# Editing a nanobody against a Flavobacteriaceae histidine kinase

Target, a histidine kinase from Flavobacteriaceae (possibly a single domain): MFSIFQELTTNTLKYAKANTIDIQLDVLNECLFFVYEDDGIGFDLSMITLGIGLTNIKNRVENYNGILHIDSKPNRGTNINIEIPLKA

Starting nanobody, numbered sequentially along the chain: QVQLQESGGGLVQAGGSLRLSCAVSGISEKIRYAYWYRQAPGKQRELVAIILIGGSTHYADSAKGRFTISRDNTKNTVYLQMDNLKPEDTAVYYCNARVRVRNYWGQGTQVTVSS

Co-folded model of the target and the binder:
């Protein structure tokens, strides 16, 4: 689980060209919330390619019965939310 | 000069309702996600409600079924509707709003629930 957050952060930092990133990790009602945001170059979600590794991260989140949400657009930065239940 | 203003707190009898507001001004970009926290005297600050990108919402067990977080992007404002209030809900409530990786906090609004 921790490695998912490290891998996501590392991959996003490689491509973001951001001045600022923000990461928040919270637990609420036995659910883990990971929120990542940057002010970087973003990307077009309709054009997601294998080069950014998001498919692998999505599959790993789903193996924990979690949800991955991505909001990104060119020149508008990237926001990523992960929700993982702590009760399997 | 971005500003976050919380409002809507006050004194209310148990069983009553309050609507807290968290308004962000001085920036044209919209609130992407927001959190409501509360802190009672002598206790640690606790997370009460979350609204995420895409509109999904989550609540602490103590708030579930009674509190509703919502967002109005035309006013760049997040709300916390609190119904069926209990004395245990007495606290200073803080909003944390996120706009373009900028993290804005207000000074808090006091909610006092009398029995």
């Amino acid at each position: 689980m921790f490695s998912i957050f490290q891998e996501l952060t590392t991959n996003t930092l490689k491509y973001a060209k951001a001045n600022t990133i923000d990461i928040q990790l919270d637990v609420l009602n036995e659910c883990l919330f990971f929120v990542y945001e940057d002010d970087g170059i973003g990307f077009d979600l309709s054009m997601i390619t294998l080069g950014i590794g998001l498919t692998n991260i999505k599959n790993r989140v789903e193996n924990y019965n979690g949800i991955l949400h991505i909001d990104s657009k060119p020149n508008r930065g990237t926001n990523i939310n992960i929700e993982i239940p702590l009760k399997a | 000069q971005v500003q976050l203003q919380e409002s809507g707190g006050g004194l209310v009898q148990a069983g009553g309702s309050l609507r807290l507001s968290c308004a962000v001004s001085g920036i044209s970009e919209k609130i992407r996600y927001a959190y409501w926290y509360r802190q009672a005297p002598g206790k640690q600050r606790e997370l009460v409600a979350i609204i995420l990108i895409g509109g999904s919402t989550h609540y602490a067990d103590s708030a579930k079924g009674r509190f509703t977080i919502s967002r109005d992007n035309t006013k760049n404002t997040v709300y916390l509707q609190m119904d069926n209030l209990k004395p245990e809900d007495t606290a200073v409530y803080y909003c944390n709003a996120r706009v373009r990786v900028r993290n804005y906090w207000g000074q808090g609004t006091q909610v006092t629930v009398s029995s």

Every structure and binding outcome here was predicted, and none was measured.

## Design 1: R32T and N103Q

The binder's Arg32, in CDR1, formed a salt bridge with target Glu37 and hydrogen-bonded to the backbone of target Arg76. Asn103, in CDR3, had no stable contact.

Here R32T and N103Q raised predicted binding, and this design became the baseline. Thr32 held Glu37 through a hydrogen bond, while Gln103 gained one to target Asp22, probably through its longer reach. Either edit could have supplied the gain.

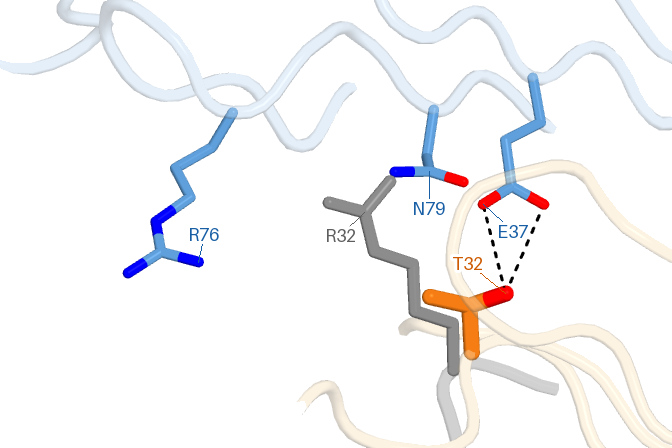
R32T beside target Glu37, Arg76 and Asn79, with the old side chain gray, the new one orange and target residues blue. Here and below, any dashes link polar atoms that lie close in one sampled model; only those that persist from model to model count as bonds in the text.

## Design 2: Y33L and R98Y

The binder's Tyr33 lay against target Val35 and Asn79 and hydrogen-bonded to the Ile80 backbone. Arg98, in CDR3, paired with target Asp22 and hydrogen-bonded to Gln24.

With Y33L and R98Y introduced, binding was predicted to weaken, so the baseline stood. Leu33 retained only Val35. Tyr98 kept the Gln24 bond and touched Glu37 but lost the salt bridge. Both edits gave up polar contacts, a plausible cost.

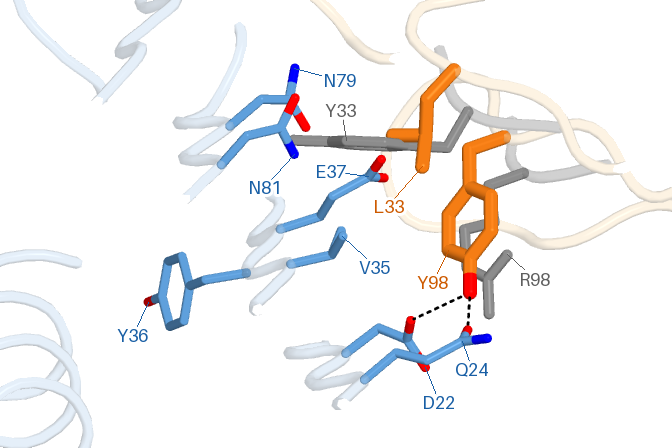
Y33L and R98Y near target Asp22, Gln24, Val35, Glu37 and Asn79.

## Design 3: T32S, Y33T, G54D and V101G

The binder's Thr32 bonded to target Glu37, and Tyr33 covered Val35 and Asn79. Gly54, in CDR2, grazed target His69 and Asn81. Val101, in CDR3, rested on target residues 20–22 and 37–39.

Under these edits, predicted affinity held steady, and none was kept. Ser32 hydrogen-bonded to target Glu37 and Asn79, Thr33 to Asn81, and Gly101 kept a backbone bond to Glu37. The new bonds may have offset both the lost packing and Asp54's placement near the like-charged target Glu83.

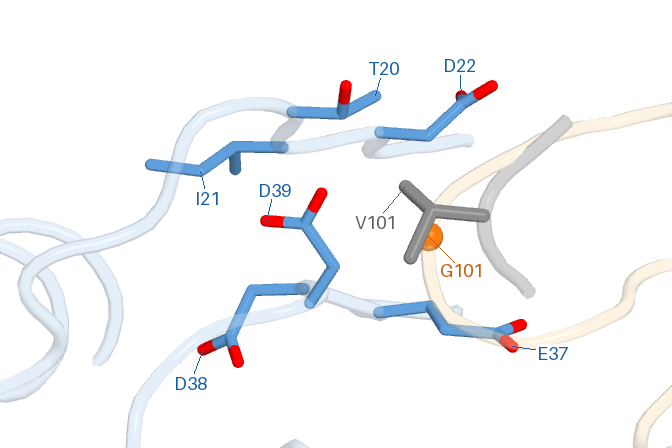
V101G beside target Thr20, Asp22, Glu37 and Asp39.

## Design 4: Y35S and G54L

The binder's Tyr35, in CDR1, lightly touched target Gln24, Asp26 and Val35, while Gly54 just reached His69 and Asn81.

Next to the baseline, this variant was predicted to bind worse and was dropped. Ser35 had no lasting contact, and Leu54 leaned on target His69. The binder's Ile53 also lost target Asp71, so a local shift may have outweighed the added packing.

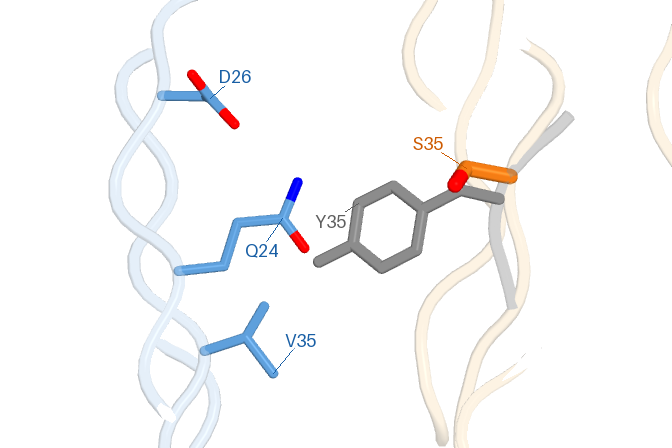
Y35S near target Gln24, Asp26 and Val35.

## Design 5: E29I, Y33N, G54T and V101W

The binder's Glu29, in CDR1, had no regular partner. Tyr33 sat on target Val35 and Asn79, Gly54 skimmed His69 and Asn81, and Val101 fitted against residues 20–22 and 37–39.

Here the edits lowered predicted binding sharply and were discarded. The complex could not be modelled reliably, so no new contacts could be read. Tryptophan may have been too bulky for position 101, but no edit was isolated.

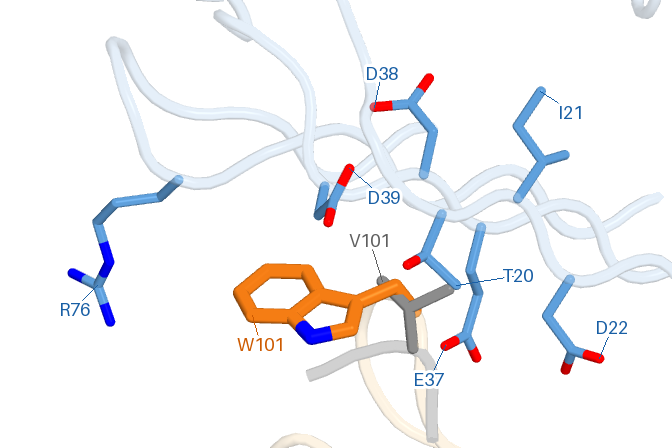
V101W with target Thr20, Asp22, Glu37, Asp39 and Arg76.

## Design 6: T32R and R98V

The binder's Thr32 hydrogen-bonded to target Glu37, and Arg98 engaged Asp22 and Gln24.

When T32R and R98V were introduced, modelled binding weakened, leaving the baseline unchanged. Arg32 formed salt bridges with target Glu37 and Asp71, but Val98 hardly reached the target. The new charge pairs apparently could not make up for shortening residue 98, or were unhelpful themselves.

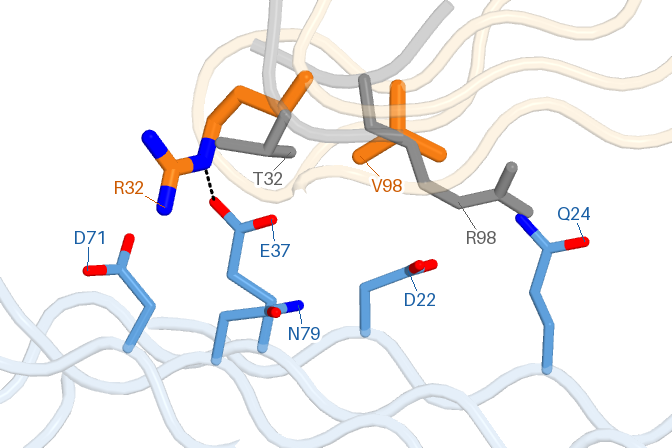
T32R and R98V near target Asp22, Gln24, Glu37 and Asp71.

## Design 7: E29Q, Y59T and R102Q

Neither Glu29 nor the CDR3 residue Arg102 of the binder had a stable contact. Tyr59, in CDR2, brushed target Leu28 and Asn29.

Under these edits, predicted affinity went up, and all three entered the baseline. Gln29 remained free, and Gln102 just touched target Thr20. The backbones of Thr59 and framework Asp61 both hydrogen-bonded to target Asn29. A closer fit there may have helped, although the binder's Val101 lost its backbone bond to target Glu37.

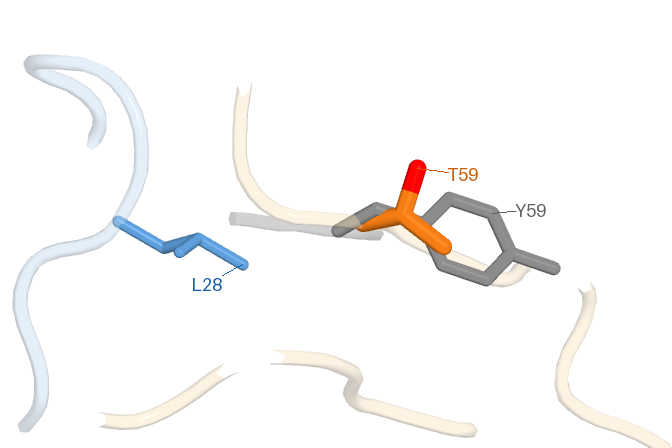
Y59T beside target Leu28.

## Design 8: Y33N, I53S, G54Y and V101G

The binder's Tyr33 covered target Val35, Glu37, Asn79 and Asn81, and Ile53, in CDR2, lay on Asp71 and Asn79. Gly54 grazed His69 and Asn81, while Val101 contacted residues 20–22 and 37–39.

Next to the baseline, this variant was predicted to bind better, and it became the new baseline. Asn33 and Ser53 each hydrogen-bonded to target Asn79 and Asn81. Tyr54 lay against His69 and Asn81 and bonded to Glu83, and Gly101 restored the backbone bond to Glu37.

Small polar groups probably suited the target's two asparagines, whose amides both donate and accept hydrogen bonds. Y33N had also appeared in Design 5, so its value may have depended on the accompanying edits.

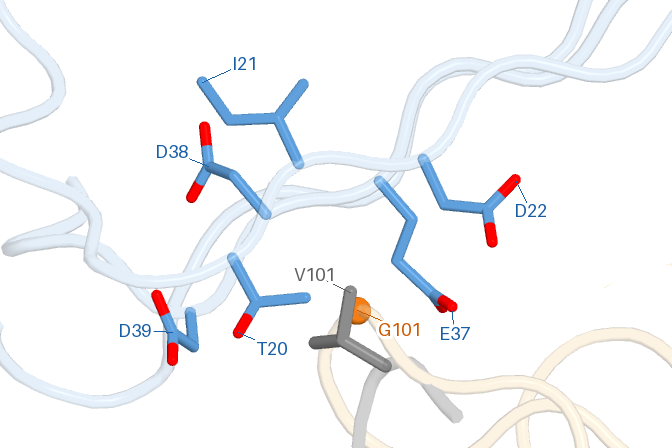
V101G near target Thr20, Asp22, Glu37 and Asp39.

## Design 9: N33Y, Y54G, S56K and Q103R

The binder's Asn33 bonded to target Asn79 and Asn81, and Tyr54 contacted His69, Asn81 and Glu83. Ser56, in CDR2, barely met Glu83, while Gln103 bonded to Asp22 and Gln24.

Here the edits lowered predicted binding greatly, and the baseline stayed. Lys56 and Arg103 made salt bridges with target Glu83 and Asp22, respectively. However, Gly54 lost contact, and neither Tyr33 nor Ser53 hydrogen-bonded to target Asn79. Disrupting that patch probably outweighed the charge pairs.

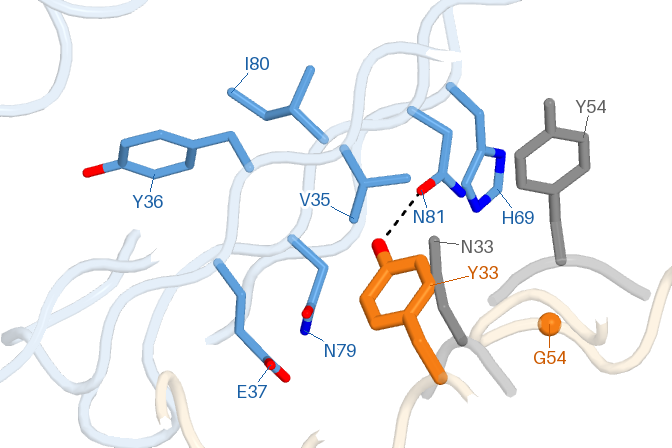
N33Y and Y54G near target Val35, His69, Asn79 and Asn81.

## Design 10: T32R and I50V

The binder's Thr32 bonded to target Glu37 and touched Asn79. Ile50, in CDR2, sat against the hydrophobic target residues Leu28 and Phe33.

With T32R and I50V introduced, binding was expected to weaken, and neither was retained. Arg32 again paired with target Glu37 and Asp71, but Val50 lost Leu28, and the binder's bonds to Asn29 disappeared. The shorter valine, or a shift caused by arginine, may have loosened that edge.

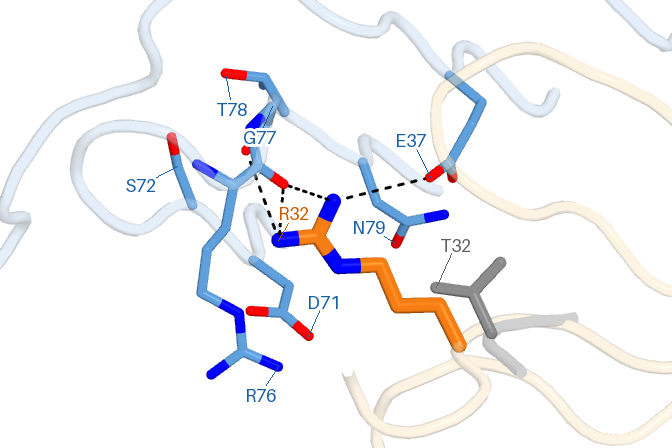
T32R near target Glu37, Asp71, Arg76, Gly77 and Asn79.

## Design 11: N33K, L52R and Y54W

The binder's Asn33 linked target Asn79 and Asn81. Leu52, in CDR2, rested on target Phe33 and Glu83, and Tyr54 spanned His69, Asn81 and Glu83.

Under these edits, predicted affinity fell steeply, and they were rejected. No dependable binding pose emerged. Three larger side chains, two of them positively charged, may have overcrowded this region.

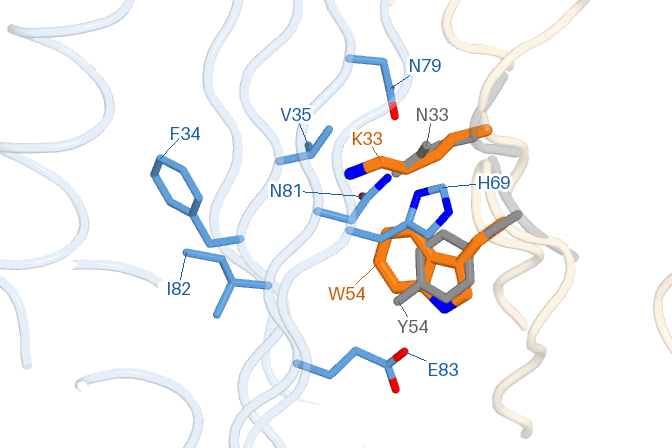
Y54W and N33K, laid onto the baseline's pose, near target Val35, His69, Asn79, Asn81 and Glu83.

## Design 12: T32I and R100L

The binder's Thr32 contacted target Glu37 and Asn79. Arg100, in CDR3, hydrogen-bonded to the backbones of target Asp39 and Asn75.

Next to the baseline, this variant showed weaker predicted binding and was set aside. Ile32 lost contact. Leu100 touched target Asp39 and made a backbone bond to Glu37, but its side chain could not replace arginine's hydrogen bonds. The binder's Asn33 and Ser53 also lost bonds, suggesting that the disturbance spread.

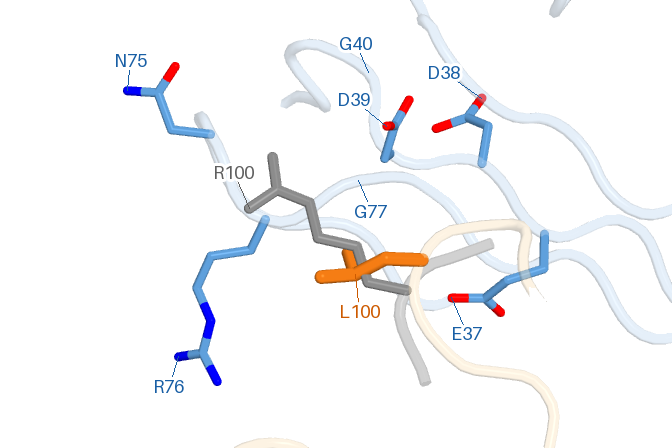
R100L near target Glu37, Asp39 and Asn75.

## Design 13: Y54T and G101L

The binder's Tyr54 reached target His69, Asn81 and Glu83, while Gly101 held Glu37 through its backbone.

Here Y54T and G101L lowered predicted binding and were not carried forward. Thr54 kept only His69. Leu101 added packing on target Thr20 and residues 37–39, but the binder's Thr32 lost its contacts and Asn33 its bond to target Asn79. Either the missing ring or the added bulk could have unsettled CDR1.

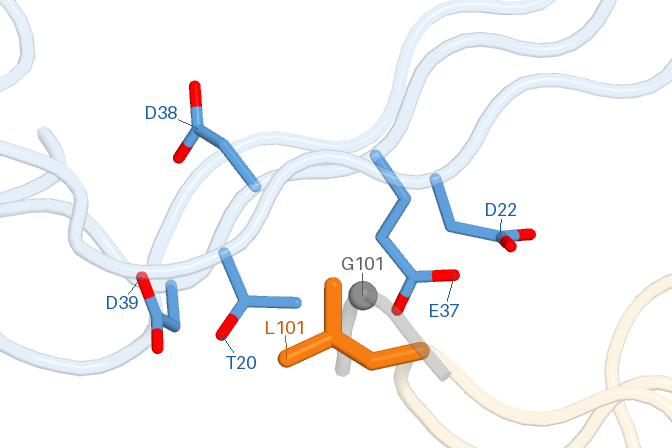
G101L beside target Thr20, Glu37, Asp38 and Asp39.

## Design 14: S56R, T59Y, V99I and Q102R

The binder's Ser56 grazed target Glu83, and Thr59 made a backbone bond to Asn29. In CDR3, Val99 skimmed target Glu37 and Gln102 touched Thr20.

When these edits were introduced, predicted binding stayed about the same, as did the baseline. Arg56 gained a salt bridge with target Glu83, Tyr59 lost the Asn29 bond, and Ile99 and Arg102 behaved like their predecessors. Gains and losses may have cancelled.

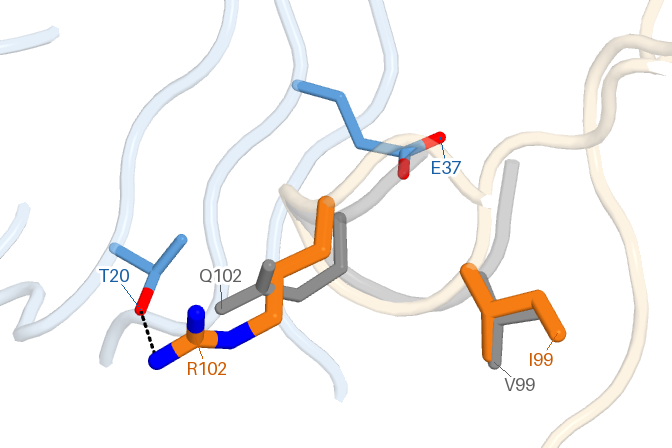
Q102R and V99I near target Thr20 and Glu37.

## Design 15: N33L and Q103Y

The binder's Asn33 hydrogen-bonded to target Asn79 and Asn81, and Gln103 to Asp22 and Gln24.

Under N33L and Q103Y, computed affinity dropped sharply, so both were discarded. Leu33 rested on target Gln24 and Val35, and Tyr103 on Gln24, with none of the former hydrogen bonds. Packing seemed a poor substitute for the two amides.

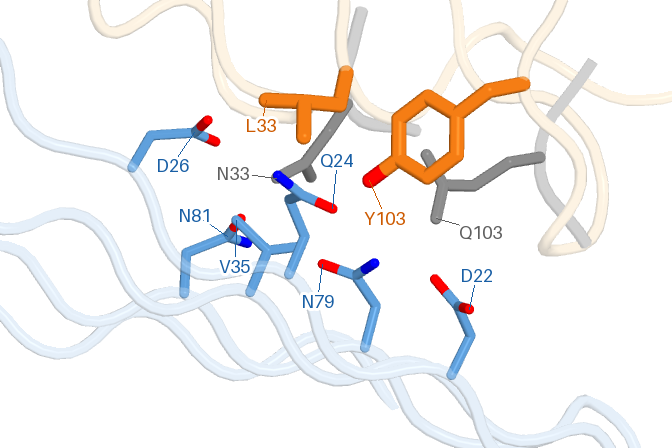
N33L and Q103Y near target Asp22, Gln24, Val35, Asn79 and Asn81.

## Design 16: T32D, Y35F, T59P and R100K

The binder's Thr32 bonded to target Glu37, and Tyr35 brushed Gln24, Asp26 and Val35. Thr59 held target Asn29, while Arg100 held the Asp39 and Asn75 backbones.

Next to the baseline, this variant was predicted to bind worse and was not kept. Phe35 and Pro59 preserved the old contacts. Asp32 sat near target Glu37 and Asp71, probably repelling both. Lys100 merely touched target Arg76, so keeping the charge did not keep arginine's bonds.

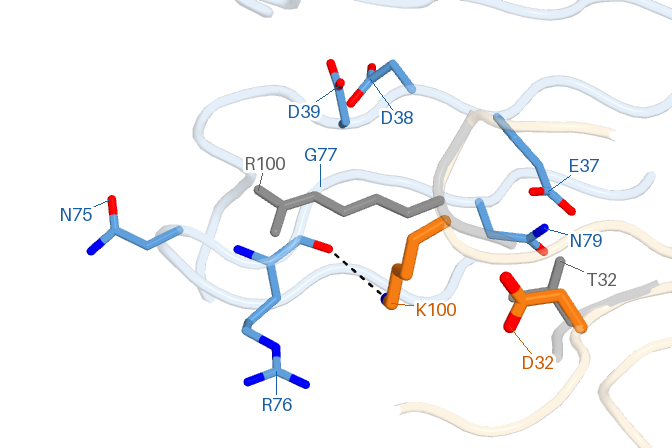
R100K and T32D near target Glu37, Asp39, Asn75 and Arg76.

## Design 17: N33H and Q103N

The binder's Asn33 bridged target Asn79 and Asn81, and Gln103 bridged Asp22 and Gln24.

Here N33H and Q103N lowered predicted binding markedly, and the baseline remained. His33 bonded to Asn81 but not Asn79, and Asn103 to Gln24 but not Asp22. The binder's Ser53 lost its bond to target Asn79 too. Both replacements were polar, so length and shape probably mattered.

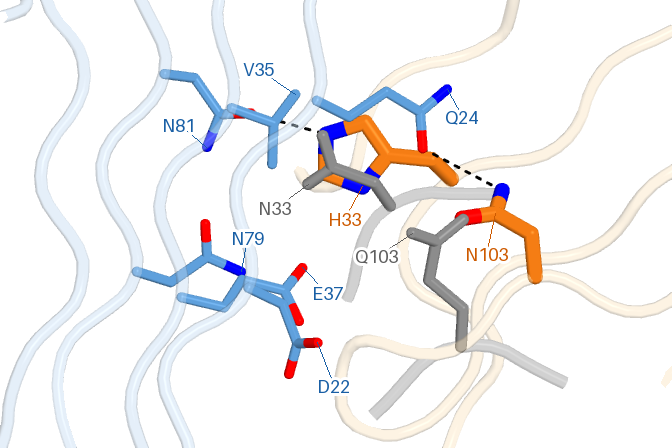
N33H and Q103N near target Asp22, Gln24, Asn79 and Asn81.

## Design 18: L52K, Y54H and Q103S

The binder's Leu52 lay on target Phe33 and Glu83, Tyr54 contacted His69, Asn81 and Glu83, and Gln103 bonded to Asp22 and Gln24.

With these edits introduced, binding was predicted to weaken, and none was adopted. Lys52 formed a salt bridge with target Glu83, but His54 engaged only His69, and Ser103 scarcely reached its partners. The shorter side chains probably gave up more than lysine added.

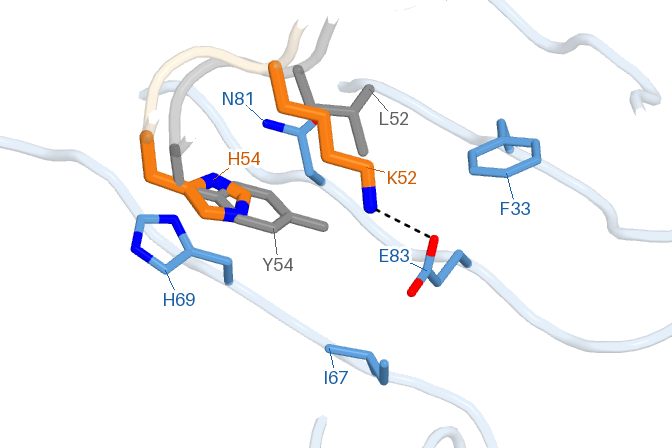
L52K and Y54H near target Phe33, His69, Asn81 and Glu83.

## Design 19: Y35D and R98W

The binder's Tyr35 lightly touched target Gln24, Asp26 and Val35. Arg98 paired with target Asp22 and Glu37, bonded to Gln24 and lay on Val35.

Under Y35D and R98W, predicted affinity held steady, and the baseline was retained. Asp35 approached the like-charged target Asp26, while Trp98 spread across target residues 22–24, Val35 and Glu37. Its broad ring may have compensated for the lost salt bridges.

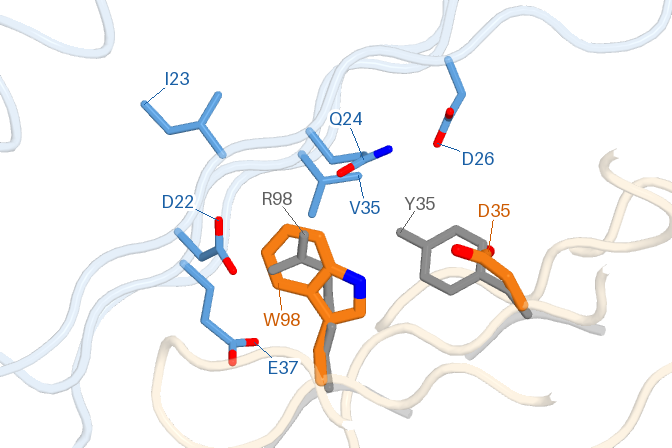
R98W and Y35D near target Asp22, Gln24, Asp26, Val35 and Glu37.

## The best design and what the target wants

Design 8 was the best overall, carrying E29Q, R32T, Y33N, I53S, G54Y, Y59T, V101G, R102Q and N103Q. It was predicted to bind far better than the starting nanobody, with moderate confidence in the modelled interface.

Its sequence: QVQLQESGGGLVQAGGSLRLSCAVSGISQKITNAYWYRQAPGKQRELVAIILSYGSTHTADSAKGRFTISRDNTKNTVYLQMDNLKPEDTAVYYCNARVRGQQYWGQGTQVTVSS

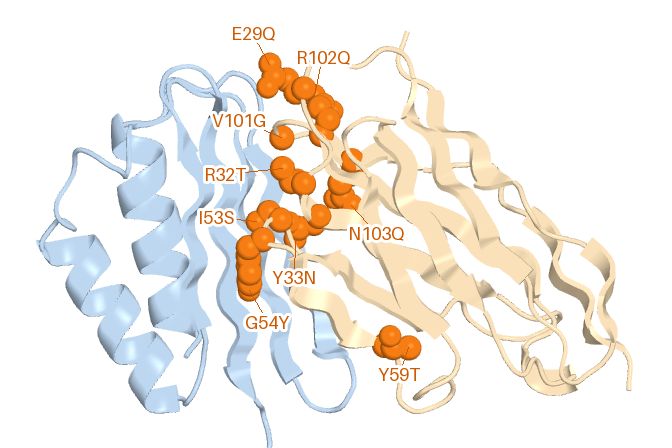
The whole final complex, with the target pale blue, the binder pale orange and side chains that differ from the start as orange spheres.

The predictions favored well-fitted hydrogen bonds across the target's strands, though edits always came in groups and individual contributions remained inferences. At the center, they favored the binder's Asn33 and Ser53 against target Asn79 and Asn81, with a small hydroxyl side chain at binder position 32 for target Glu37. Every design that replaced Asn33 fared far worse. Tyr54 supplied a ring for target His69 and a hydroxyl for Glu83.

In CDR3, the predictions favored Gln103 for target Asp22 and Gln24, Arg100 for the Asp39 and Asn75 backbones, and a compact Gly101 beside Glu37. Binder position 98 appeared to need broad reach, provided by arginine or, alongside Y35D, tryptophan. Hydrophobic Leu47, Ile50 and Leu52 of the binder covered target Leu28 and Phe33, while the backbones of Thr59 and Asp61 held target Asn29.

The predictions argued against acidic or bulky residues at binder position 32, large ones at 101, and shorter ones at 54 or 103. They also gave no reason to add positive charge simply to match the target's acidic residues, since no design that introduced lysine or arginine improved on its baseline.